# Reading mutations at the interface of a minibinder and a MerR regulator

How does a small helical protein grip a surface that is partly oily and partly charged? Nonpolar side chains gain from being covered, whereas charged and polar groups give up water on binding and need partners in return. Our site, on a MerR family transcriptional regulator from an Anaerolineales bacterium, mixes both kinds. All structures and outcomes here come from computation, and none from measurement.

The target, possibly a single domain of the protein: MSERVGLSIDTLRYYEQIGLLVDITRNESGHRCYDEDDLKWLDLLICLRTTGMSISDMQRFAELLRVGDESVRERIELLQKHRQHMLQMIAEIETKLAVVDGKISHYEAKEKRLWNER

The starting binder, 93 residues long: SPSEEKKEEAYRFLEFILALDVDMIVERHGSDDEEFVLDLIRDAFKNREKAADGLRKVIEKLRERFKDRPFMFEDFKNILEEGIKFIEEKIAQ

The binder's helix 1 supplies most of the starting contacts, with help from helices 2 and 4. Each mutant is built from the best design so far, the incumbent, and compared with it. Mutations always refer to the binder, and target residues are identified as such.

## F16L, L38I and E82L

Probably, these mutations leave the binder holding the target far less tightly. Originally, F16 in helix 1 rests on target Y15, L20 and L45, and L38 in helix 2 grazes target T11. E82 in helix 4 forms a salt bridge with target R49 and hydrogen-bonds to the backbone of target I55. The mutant has no reliable pose to inspect, but leucine can make neither polar interaction, which is a plausible cost.

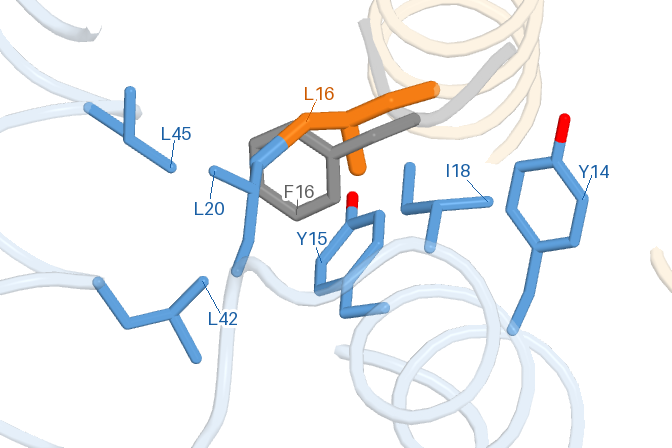
F16L near target Y15, L20 and L45, with the old side chain gray, the new one orange and target residues blue. Here and below, any dashes link polar atoms that lie close in one sampled model; the text counts only contacts that most of the models share.

## E27Q and I41L

In this model, the pair appears to make the binder better at binding the target. Neither original residue keeps a steady contact. Now Q27 in helix 1 hydrogen-bonds to the backbone of target G6, and L41 in helix 2 brushes target Y14. An amide can donate a hydrogen bond where a carboxylate cannot, which may help. Binder D23 also gains a hydrogen bond to target S8. Credit cannot be divided, and both mutations enter the incumbent.

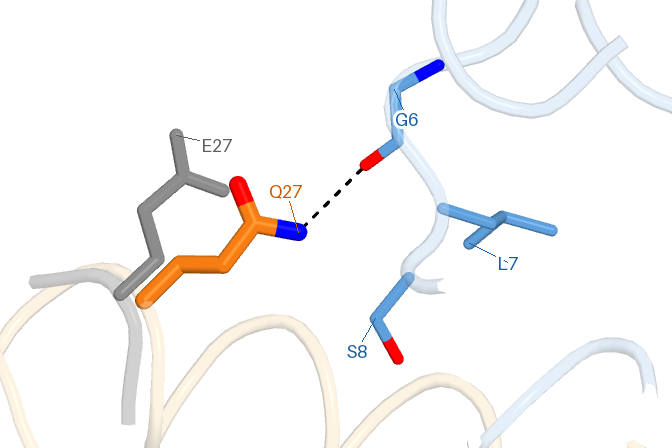
E27Q beside target G6, L7 and S8.

## A19N and K90T

Should these mutations be made, recognition of the target is predicted to deteriorate. A19 in helix 1 nestles against target Y14 and Y15, whereas N19 finds no steady contact, and binder F16 loses its backbone hydrogen bond to target Y15. Position 90 stays marginal, near target S56. A larger, polar side chain probably fits poorly against the two rings.

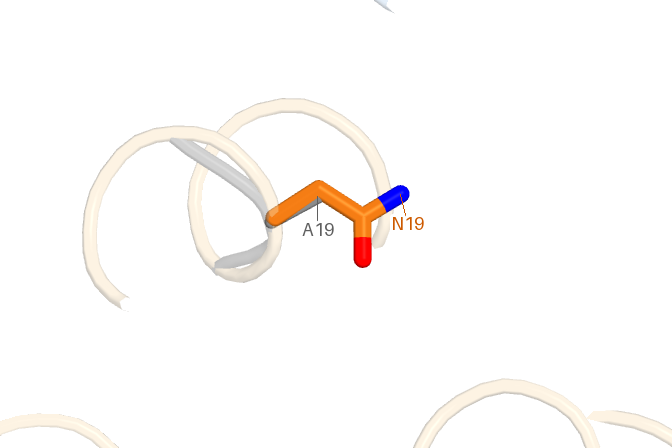
A19N, with the old binder laid onto the new pose and no target residue close enough to be drawn.

## F16I and E35R

This mutant, modelled with the target, is seemingly no different as a binder. I16 keeps the contacts with target Y15 and L20 but gives up those F16 makes with target L42 and L45. In helix 2, R35 replaces a like-charge encounter with target D10 by a salt bridge, yet approaches the positive target R13. Gains and losses may cancel, and the incumbent stays.

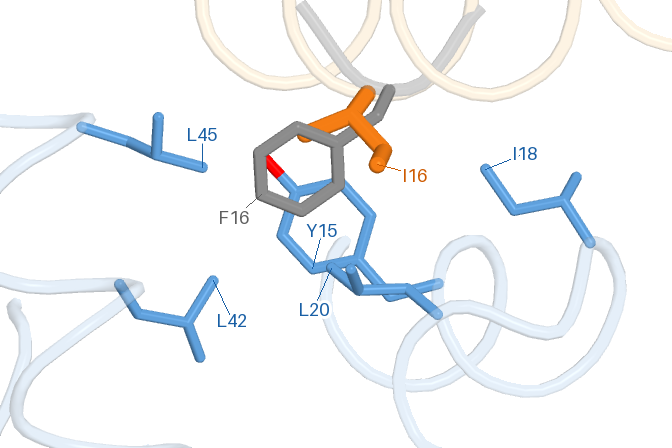
F16I among target Y15, I18, L20, L42 and L45.

## L20E, D23M and R42I

Compared computationally with the incumbent, this mutant is judged to bind far worse. In helix 1 of the incumbent, L20 lies against target I46 and R49, and D23 hydrogen-bonds to target S8. R42 in helix 2 hydrogen-bonds to target Q17. No dependable pose emerges, but putting charge at a packing position while removing polar partners could be costly.

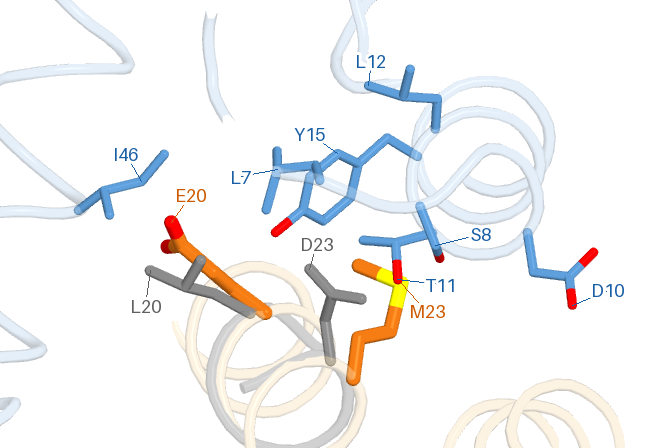
D23M and L20E, laid onto the earlier design's pose, near target S8, T11, Y15 and I46.

## E15Q, I17N and R42H

The modelling suggests that these mutations greatly loosen binding. Beforehand, E15 in helix 1 hydrogen-bonds to target Y14, R42 rests on that same tyrosine, and I17 sits among target R49, I55 and M58. The mutant cannot be placed with confidence. A polar asparagine in I17's largely oily surroundings is a reasonable suspect, although it is not tested alone.

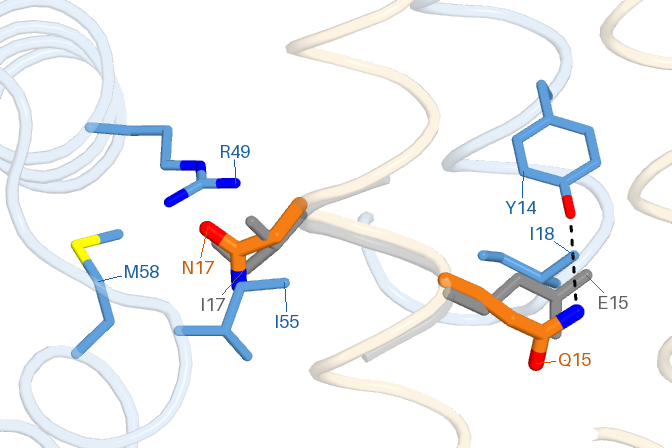
I17N and E15Q with target Y14, I18, R49, I55 and M58.

## M24E and E82D

Probably, this pair leaves the binder gripping the target much less tightly. M24 in helix 1 covers target T50, which E24 hardly reaches. D82 still touches target I55 but loses both the hydrogen bond to its backbone and the salt bridge to target R49. Aspartate has glutamate's charge with one methylene fewer, so reach seems to matter as well as charge.

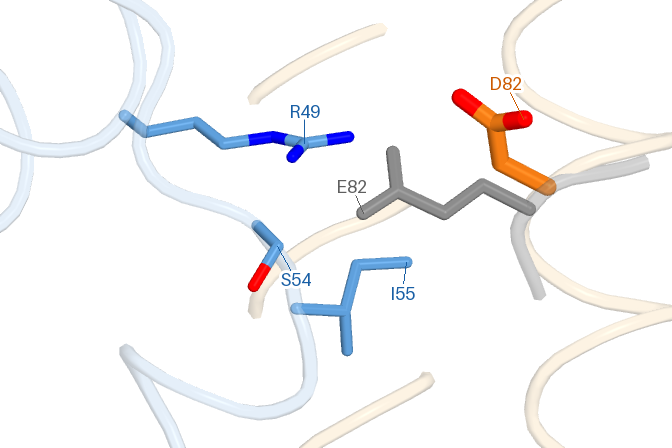
E82D beside target R49, S54 and I55.

## L14V, E35I and E82Q

In this model, the trio appears to make the binder worse at binding the target. V14 in helix 1 keeps leucine's contact with target I55, and I35 lies against target D10 without repelling it. Q82 hydrogen-bonds to target R49 but loses the salt bridge and its hold on target I55. Glutamate's length without its charge may be insufficient here.

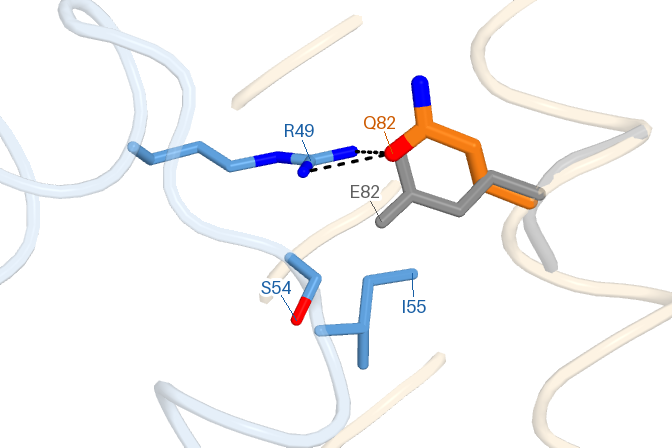
E82Q with target R49, S54 and I55.

## L14V and F16I

Should these two be combined, recognition of the target is expected to improve. V14 still meets target I55, and I16 again keeps target Y15 and L20 while releasing target L42 and L45. This time, binder F13 and I17 pick up target L45, and binder R12 hydrogen-bonds to the backbone of target I18. Smaller side chains may let helix 1 settle differently. Neither mutation brought a gain with its earlier companions, so context matters. Both join the incumbent.

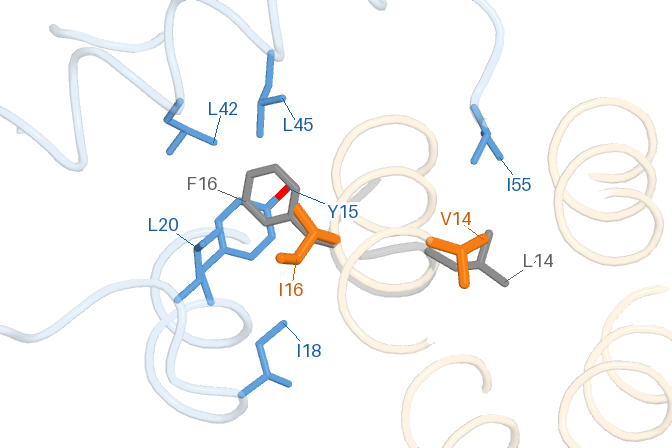
F16I and L14V with target Y15, I18, L20, L45 and I55.

## R12Y and G83A

Modelled in complex with the target, this mutant seems neither stronger nor weaker. R12 in helix 1 hydrogen-bonds to the backbone of target I18 and G19. Y12 instead bonds to the backbone of target I18 and L20 and leans on that isoleucine, perhaps an even exchange. Position 83 in helix 4 only skims target I55, before and after. The incumbent stays.

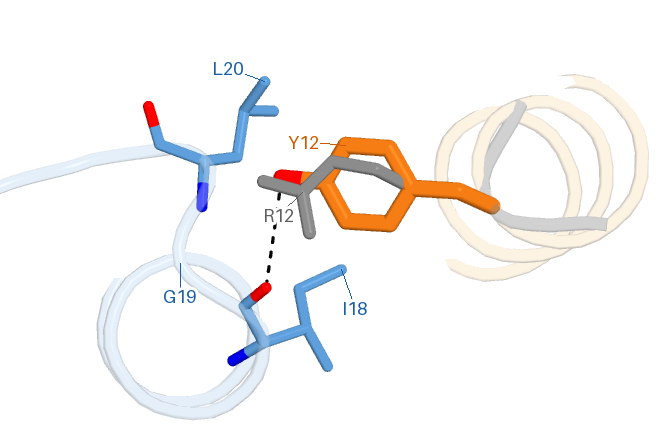
R12Y beside target I18, G19 and L20.

## E35R and G83A

Set against the incumbent, this mutant's predicted binding is judged worse. Here R35 approaches target R13 without bridging to target D10, trading one like-charge neighbour for another. A83 remains peripheral. Binder V14 loses target I55, I17 loses target L45 and D23 stops packing on target T11. These scattered losses may contribute, but their cause is unclear.

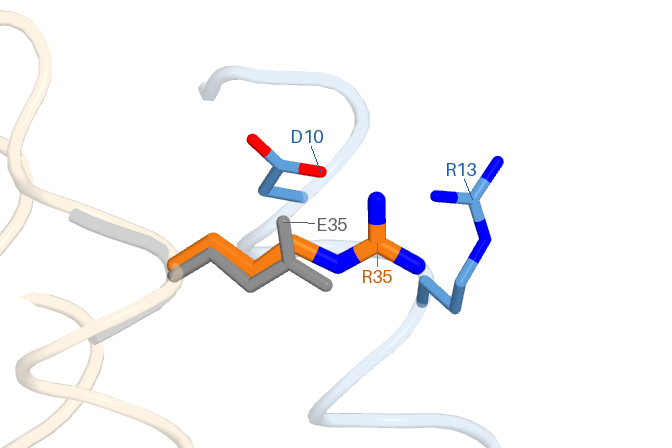
E35R with target D10 and R13.

## A10Q, L18Y and R42Y

The modelled complex suggests that these mutations loosen binding. In helix 1, positions 10 and 18 still only brush target Q59 and I55, respectively. Y42 lies on target Y14, Q17 and I18 but lacks the hydrogen bonds that residue 42 made to the first two. Binder E15 also loses its hydrogen bond to target Y14. The added bulk apparently fails to repay these losses.

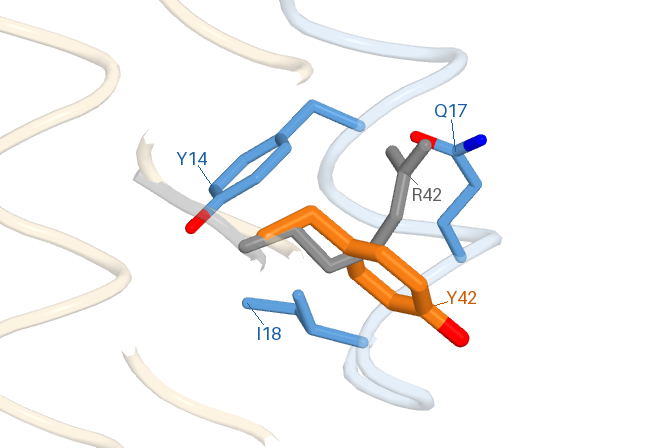
R42Y against target Y14, Q17 and I18.

## E9S and E82K

Probably, these mutations leave the binder holding the target far more weakly. In the incumbent, E9 in helix 1 pairs with target R66, and E82 with target R49. The mutant yields no trustworthy pose. Both acids are gone, and lysine would bring positive charge toward an arginine, so poorer charge complementarity is a likely explanation.

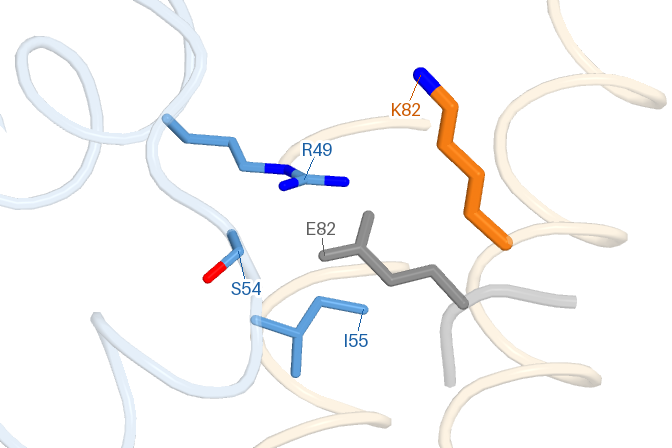
E82K near target R49, S54 and I55.

## E35R, R42M and F86L

In this model, the three together appear to make the binder better at binding the target. R35 scarcely touches target D10, but E35's like-charge encounter is gone. M42 keeps the backbone hydrogen bond to target Y14 and packs on it and on target Q17, giving up arginine's hydrogen bond to the latter. L86 in helix 4 retains target I55 and S56 while releasing target Q59, which gains a hydrogen bond from binder A10's backbone. Flexible methionine may suit this surface, but no mutation is isolated. All three enter the incumbent.

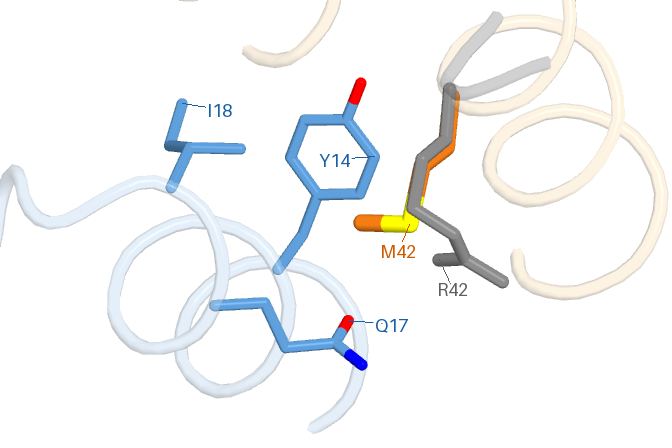
R42M against target Y14, Q17 and I18.

## D21E and D23Y

Should this pair be introduced, recognition of the target is predicted to deteriorate sharply. D21 in helix 1 forms a salt bridge with target R49, while D23 hydrogen-bonds to target S8 and T11. The mutant's placement is uncertain. Glutamate may overshoot, or a bulky tyrosine may disrupt the compact hydrogen-bond network.

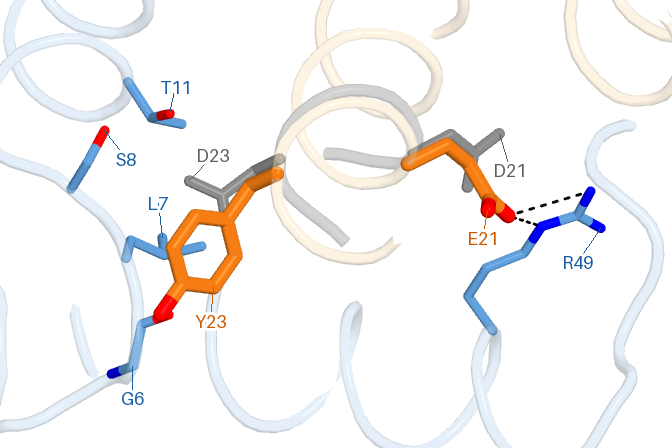
D23Y and D21E with target L7, S8, T11 and R49.

## D21A and E34K

This mutant, modelled with the target, is seemingly a much weaker binder. Alanine cannot make D21's salt bridge to target R49. E34 in helix 2 sits near the like-charged target D10, which might make lysine look attractive, but it also hydrogen-bonds to target S8 and T11. Without a credible pose, either loss could be responsible.

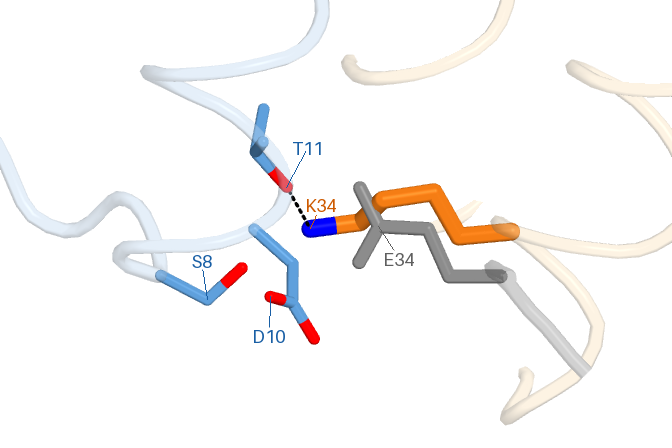
E34K near target S8, D10 and T11.

## A10W and F13I

Weighed against the incumbent, this mutant's computed binding is judged far worse. W10 loses the backbone hydrogen bond to target Q59 but packs on target Q59 and E63, hydrogen-bonding to the latter. In helix 1, F13 spans target L45, M58, Q59 and A62, whereas I13 misses L45 and M58. Binder I17 loses target L45 too. New contact with polar residues probably cannot replace this hydrophobic packing.

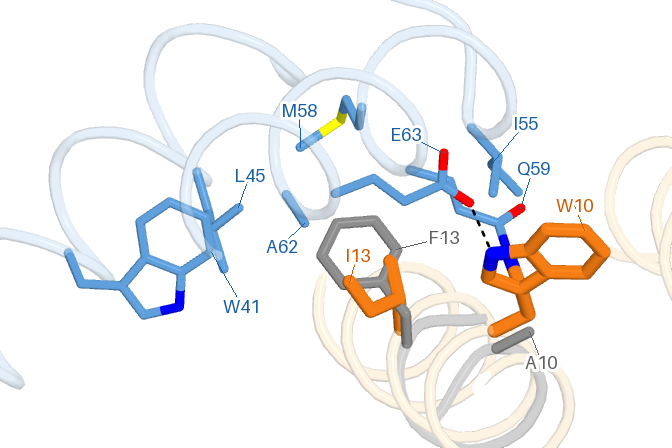
F13I and A10W with target L45, M58, Q59, A62 and E63.

## F13Q, E15A and R35A

The modelled complex suggests that these mutations loosen binding severely. Q13 retains only target Q59. A15 loses the hydrogen bond to target Y14 and the packing on target I18, while position 35 stays marginal. As with isoleucine at 13, contact with target L45 and M58 disappears, suggesting that the ring's reach matters, though E15A may share the cost.

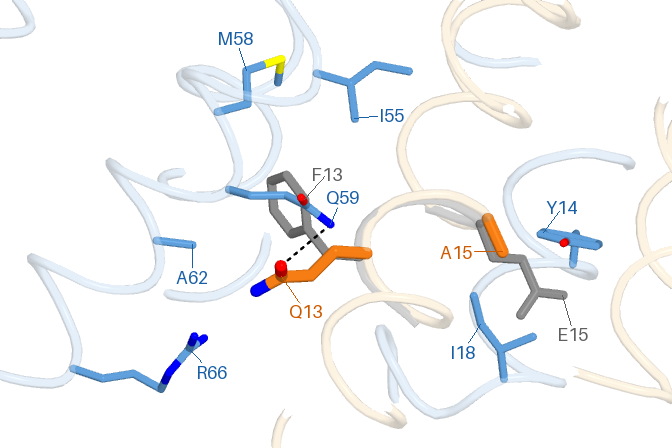
F13Q and E15A with target Y14, I18, M58, Q59 and A62.

## The resulting design

The best design overall carries L14V, F16I, E27Q, E35R, I41L, R42M and F86L. It has a confidently modelled interface and is predicted to bind far better than the start.

Its sequence: SPSEEKKEEAYRFVEIILALDVDMIVQRHGSDDERFVLDLLMDAFKNREKAADGLRKVIEKLRERFKDRPFMFEDFKNILEEGIKLIEEKIAQ

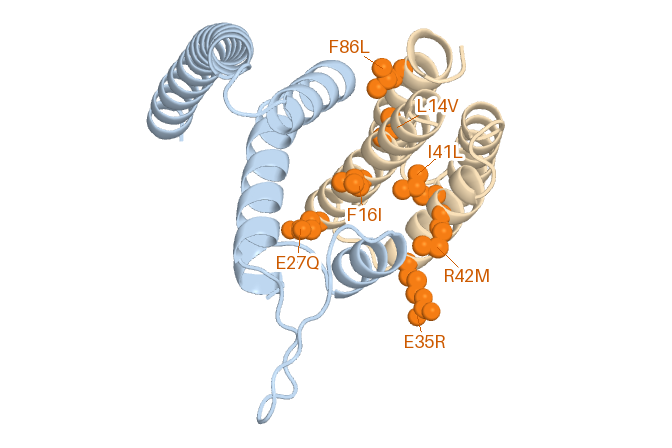
The whole final complex, with the target pale blue, the binder pale orange and side chains that differ from the start as orange spheres.

## What this target wants from a binder

Because the mutations come in groups, these preferences are inferences. The predictions favor a nonpolar face on helix 1: an aromatic F13 reaching target L45 and M58, with I17, L20 and M24 covering the surface around target I46, T50 and I55. They favor a small A19 against target Y14 and Y15, and accept moderate aliphatic side chains at binder positions 14, 16, 42 and 86.

Around this face, the predictions favor precisely placed polar groups. Binder D21 and E82 both pair with target R49, and every mutant altering either fares worse, even when the charge is kept. Binder D23 and E34 serve target S8 and T11, E15 serves target Y14, and Q27 reaches the backbone of target G6. Position 35 shows no consistent preference.

The predictions disfavor polar replacements on the nonpolar face, losing the ring at position 13, and changing the length or charge of the acids facing target R49. They also caution against reversing a charge to relieve a repulsion without first checking which hydrogen bonds that residue makes.